Side-chain choices in a minibinder against a CENP-V/GFA domain protein

The starting design is a 92-residue minibinder that lays two helices against its target, a CENP-V/GFA domain-containing protein from Sphingomonadales. All structures and binding effects described here are computed predictions, not measurements.

Target sequence: MSEAEAAGERRSGGCLCGSVRYETSWPPLLTGVCHCRHCQKQAGTAFSVLVAVPFAALERSGDLTVYEDGSESGNPVMRKFCGKCGSPVFSETPDGMAQGMIFIKAGTLDNPDELEPTVHFWTQSKQNWVTIPQGAVLLEKQ

Starting binder sequence: NAEQREKRQLRYEIKKTVILAMVVYMKAPGPYMSKADKAEIQDRIIAILTRARNRKLSVSDLKRLLRRARRFKARVEEIAREADEAYRAAQQ

On binder helix 1, Lys15 forms a salt bridge with target Glu116, Ile19 rests on target Thr118, Val119 and Val137, and Met22 and Met26 share a hydrophobic patch made of target Leu29, Leu30 and Met101. On helix 2, Ile45 and Ile46 also meet target Leu29. Binder Tyr25, Ala28, Lys38 and Gln42 make hydrogen bonds around target Ala98 and Gln99. Each candidate is compared with the parent, the best design up to that point.

1. G30K/I46M is predicted to be strongly detrimental to binding, relative to the parent. Binder Lys30 gains a salt bridge with target Asp95, and Met46 trades target Pro27 for Met101. The pose shifts, however, and binder Tyr25 loses its hydrogen bonds and packing with target Gln99. That loss may outweigh the new charge pair, though neither mutation can be blamed alone.

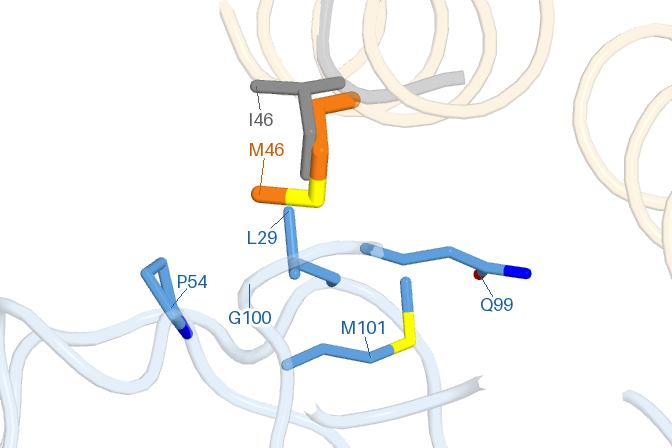
I46M near target Leu29 and Met101, with the old binder laid onto the new pose, the old side chain gray, the new one orange and target residues blue. Only one of the repeated predictions is pictured each time, with dashes for its possible hydrogen bonds; some don't hold up in repeat predictions, and the text doesn't count them.

2. According to the prediction, I46F makes the binder worse at holding the target. Isoleucine touches both target Pro27 and Leu29, whereas phenylalanine keeps only Pro27. In this parent, the rigid ring seems to fit less well than the branched chain.

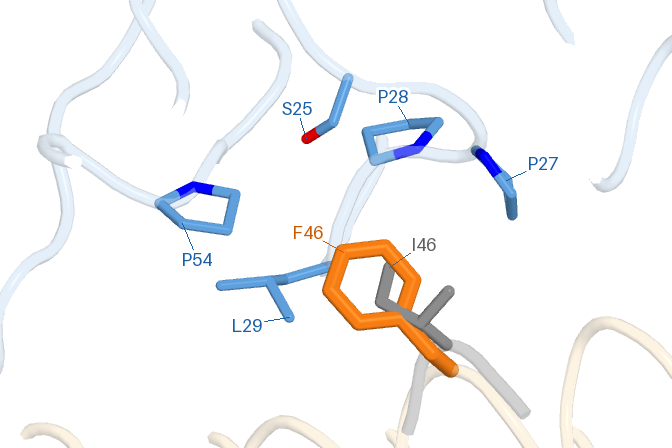
I46F beside target Pro27, Pro28 and Leu29.

3. The model says T50I strengthens the interface. Threonine only grazes target Pro27, while isoleucine lies against it and reaches target Glu3, Ala6 and Ala7. Replacing a hydroxyl with more hydrocarbon plausibly suits this proline and alanine surface. T50I is carried forward.

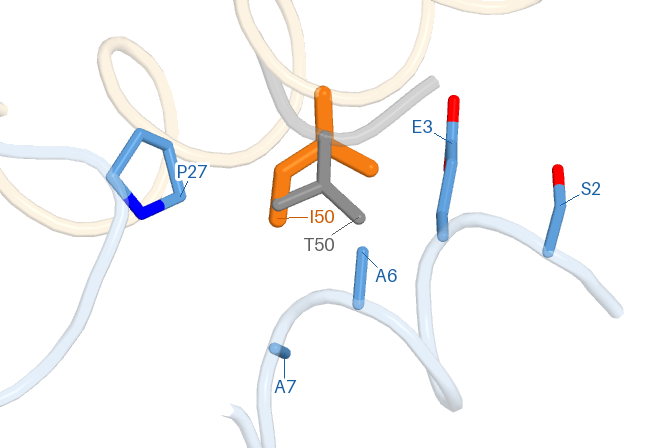
T50I with target Glu3, Ala6, Ala7 and Pro27.

4. I19H/M26L is expected to be highly beneficial for binding. Binder His19 gives up target Val119 and Val137 for Leu30 and Thr31, and forms a hydrogen bond to target Thr118, which an isoleucine side chain cannot do. Binder Leu26 keeps target Met101 and adds Phe103. Binder Tyr12 and Lys15 also settle against target Thr118, although Ala28 loses its backbone bond to target Gln99. Either mutation could supply the gain, and both enter the parent.

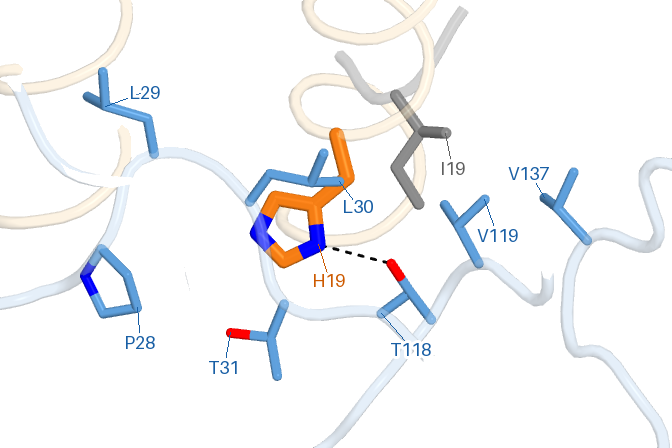
I19H among target Leu30, Thr31, Thr118 and Val119.

5. By the prediction, A28H leaves the binder with a poorer hold on the target. Both residues at this loop position hardly reach target Gln99, so the contacts do not explain the decline.

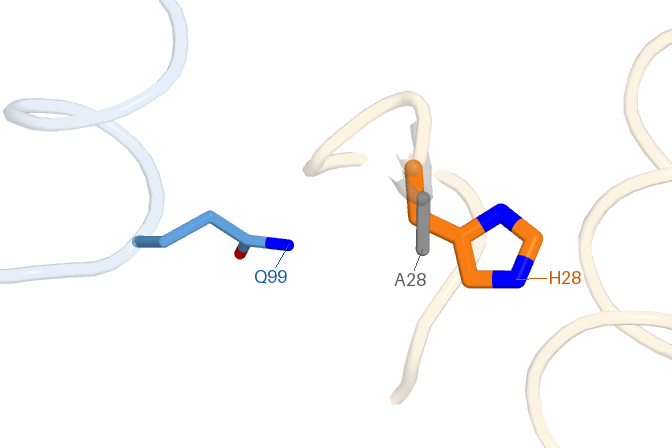
A28H next to target Gln99.

6. In the model, L49V leaves the interface about as strong as before. The shorter valine still meets target Pro27. A few contacts disappear elsewhere, including a hydrogen bond from binder Lys38 to target Gln99, at no evident cost. The parent keeps Leu49.

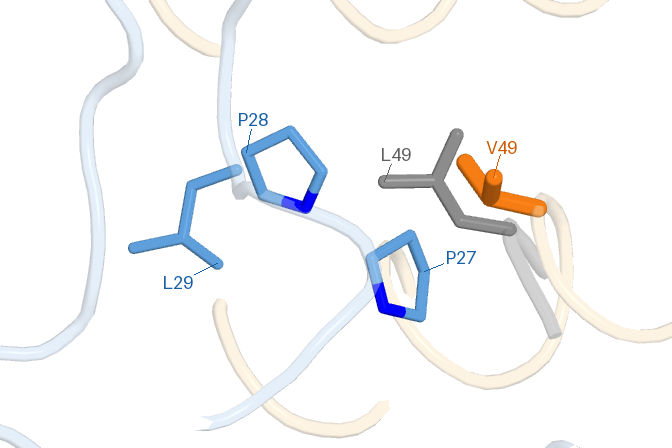
L49V beside target Pro27, Pro28 and Leu29.

7. K16N/K38L is predicted to be very harmful to binding. Binder Lys16 lies along target Thr118 and Val137 and bonds to the backbone of Gly135, and the shorter asparagine scarcely reaches any of them. Binder Leu38 touches target Gln99 but cannot replace lysine's hydrogen bonds to that residue and the Ala98 backbone. Both lysines offer a long chain with a donor at its tip, and losing either could account for the drop.

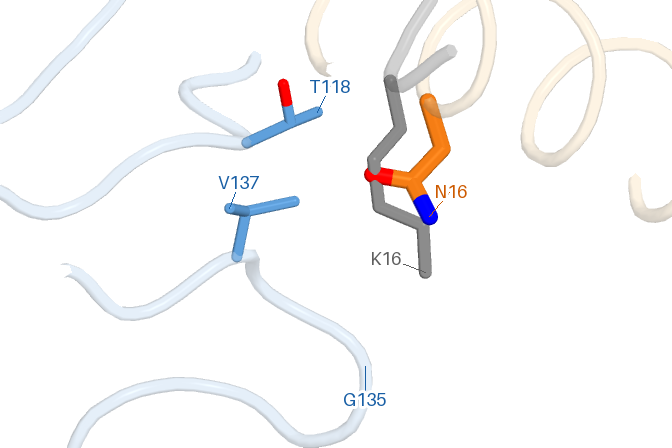
K16N with target Thr118, Gly135 and Val137.

8. According to the prediction, Y25D/L26Q makes the binder far worse at holding the target. No reliable pose emerges, so the new contacts are unknown. In the parent, Tyr25 covers target Gln99 and Met101, and Leu26 covers target Met101 and Phe103. A charged and a polar side chain probably suit this largely greasy surface poorly, since burying them means stripping away water.

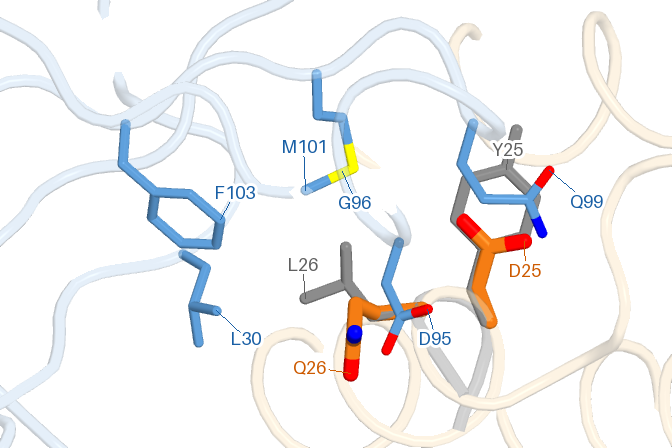
Y25D/L26Q laid onto the earlier design's pose, near target Gln99, Met101 and Phe103.

9. The model says I45A/I46F strengthens the interface. Binder Ala45 largely withdraws from target Leu29, while Phe46 spans target Trp26, Pro27 and Leu29. Binder Leu49 now meets Leu29 too, and Val23 picks up target Leu30 while releasing Leu139. Compare candidate 2, where I46F is unfavorable: a smaller neighbor may let the helix seat differently, but the parent has also changed since then. Both mutations are carried forward.

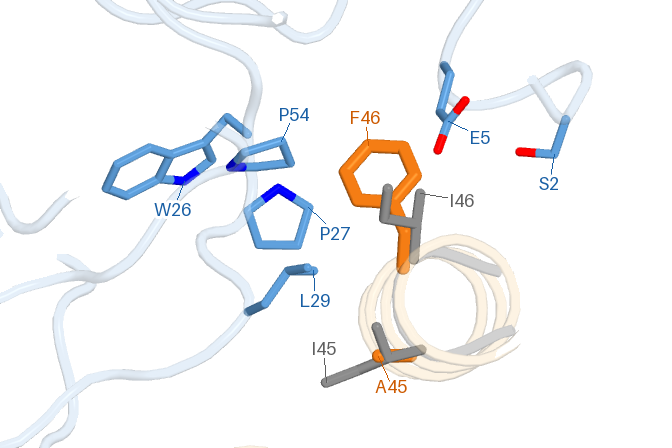
I45A/I46F with target Trp26, Pro27 and Leu29.

10. L49M/R53K is expected to be neutral for binding. Binder Met49 loses leucine's contact with target Leu29. Lys53 reproduces arginine's salt bridges to target Glu9 and Glu114, along with its proximity to the like-charged target Arg11. Added contacts from binder His19 and Met22 may offset the lost packing. The parent stays.

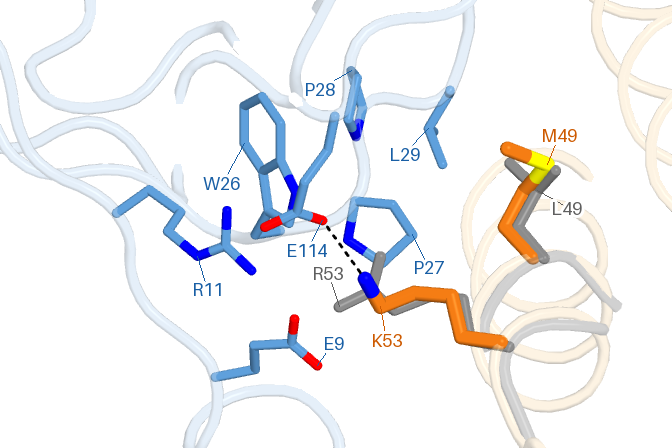
L49M/R53K near target Glu9, Arg11, Leu29 and Glu114.

11. By the prediction, K15I/F46A makes the binder no better or worse at holding the target. Binder Ile15 cannot keep the salt bridge to target Glu116, and Ala46 gives up nearly all the ring's contacts. Those interactions may be worth little, or a new bond from binder His19 to the backbone of target Thr31 may help compensate. Neither mutation is kept.

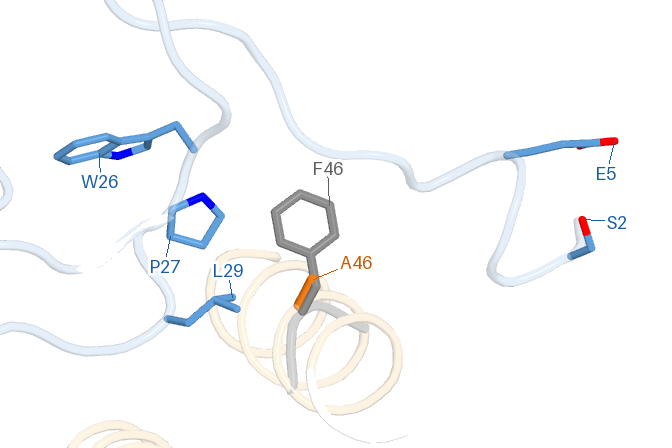
F46A beside target Trp26, Pro27 and Leu29.

12. In the model, H19I/F46T weakens the interface. Binder Ile19 touches target Leu30, Thr118 and Val119 but lacks the hydrogen bond to Thr118, and binder Thr46 only skims target Leu29. Because alanine is tolerated at position 46 in candidate 11, losing histidine is the likelier cause, although this pair does not isolate it.

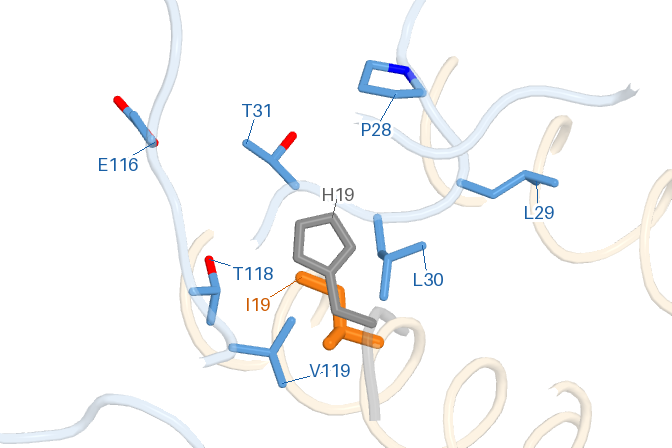
H19I among target Leu30, Thr31, Thr118 and Val119.

13. Q42I/I50A is predicted to be neutral relative to the parent. Binder Ile42 loses the hydrogen bond to the backbone of target Gln99 but adds Pro54 to its nonpolar contacts. Binder Ala50 retreats from target Pro27. The effects may cancel, or Ile50 may matter less than in candidate 3, since Pro27 is its only substantial partner in this parent. The pair is not retained.

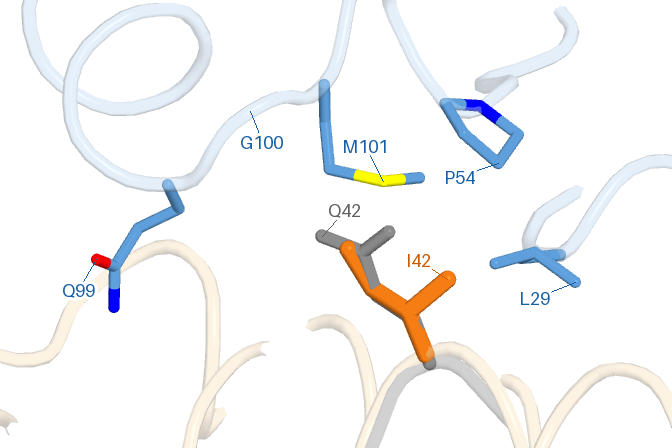
Q42I with target Leu29, Pro54, Gln99 and Met101.

14. According to the prediction, L26I leaves the binder's hold about the same. Isoleucine keeps target Met101 and exchanges Phe103 for Asp95. A hydrophobic side chain of this size appears adequate with either branching pattern. Leu26 stays in the parent.

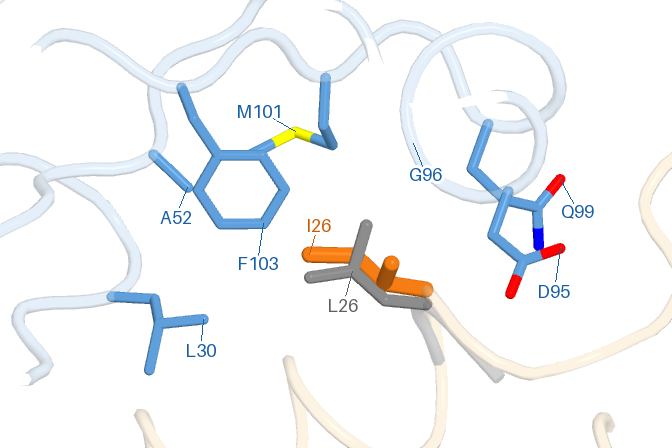
L26I near target Asp95, Met101 and Phe103.

15. The model says R53Q leaves the strength of the interface intact. Glutamine still rests on target Pro27 but forfeits the salt bridges to target Glu9 and Glu114. It also removes a positive charge near target Arg11, and that relief may balance the loss. The parent is unchanged.

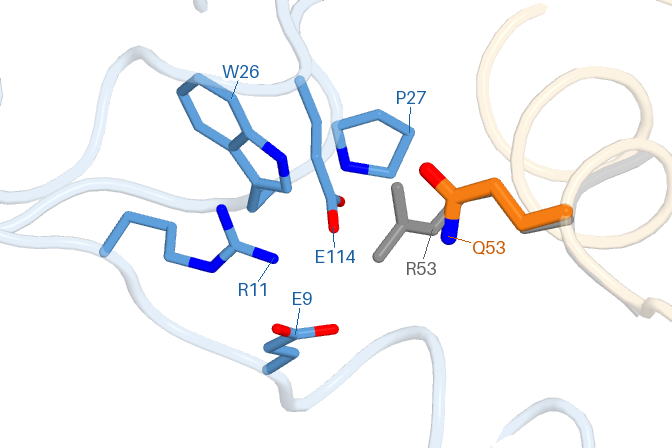
R53Q with target Glu9, Arg11, Pro27 and Glu114.

16. K16D/Y25F is expected to be detrimental to binding. Binder Asp16 keeps target Thr118 but loses Val137 and the bond to the Gly135 backbone. Binder Phe25 retains its packing and its own backbone bond with target Gln99, but has no hydroxyl to bond to that residue's backbone. Each mutation removes a hydrogen bond to the target's main chain, so either may contribute.

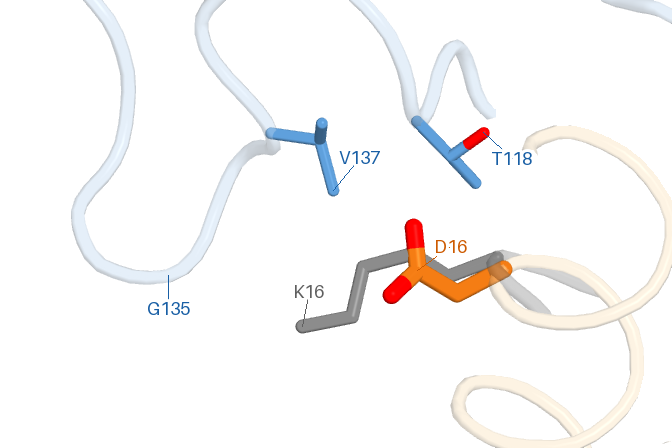
K16D beside target Thr118, Gly135 and Val137.

17. By the prediction, A28S/Q42T neither tightens nor loosens the binder's hold. Binder Ser28, like alanine, makes little contact with target Gln99. Thr42 keeps target Leu29 but loses Met101 and the bond to Gln99. Together with candidate 13, this suggests that the hydrogen bond from binder Gln42 is dispensable. Neither mutation is adopted.

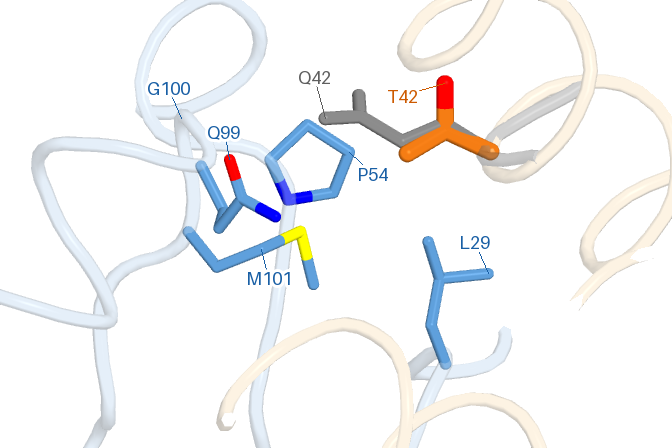
Q42T near target Leu29, Gln99 and Met101.

18. In the model, F46A alone leaves the interface about as strong as the parent's. Alanine loses target Trp26 and Pro27 and only brushes Leu29, while binder Met22 regains target Met101. The ring therefore seems unnecessary here, and its contacts are unlikely to be the whole reason for the gain in candidate 9. The parent stands.

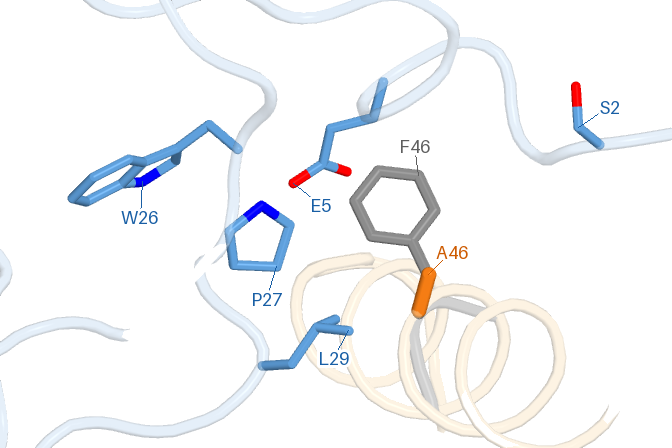
F46A with target Trp26, Pro27 and Leu29.

The best design overall is candidate 9, which carries I19H/M26L/I45A/I46F/T50I. It is predicted to bind far better than the starting design, and its interface is modelled with confidence.

Final binder sequence: NAEQREKRQLRYEIKKTVHLAMVVYLKAPGPYMSKADKAEIQDRAFAILIRARNRKLSVSDLKRLLRRARRFKARVEEIAREADEAYRAAQQ

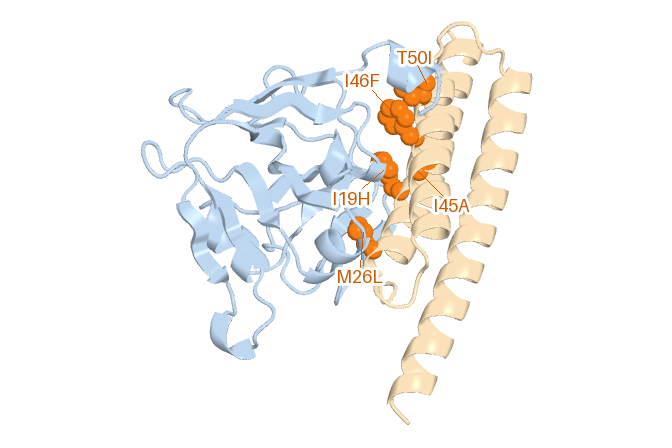
The whole final complex, with the target pale blue, the binder pale orange and the side chains that differ from the start as orange spheres.

The predictions favor a binder anchored mainly through helix 1. They prefer a long hydrogen-bond donor at position 16 to reach target Gly135, histidine at 19 to bond with target Thr118, tyrosine at 25 against target Gln99, and leucine or isoleucine at 26 over target Met101. Binder Lys38 on helix 2 may add a polar anchor at target Ala98 and Gln99. Most of this evidence comes from paired mutations, so each residue's share is uncertain.

Along the rest of helix 2, the predictions favor nonpolar cover of target Pro27 and Leu29, with isoleucine at binder position 50 and a small residue at 45 beside either phenylalanine or alanine at 46. Binder positions 42 and 49 accept some variation, and the salt bridges from 15 and 53 appear optional. The changes to avoid are those that accompany predicted losses: short polar residues at 16, leucine at 38, aspartate and glutamine at 25 and 26, histidine at 28, phenylalanine at 46 beside the original Ile45, and mutations that pull binder Tyr25 away from target Gln99.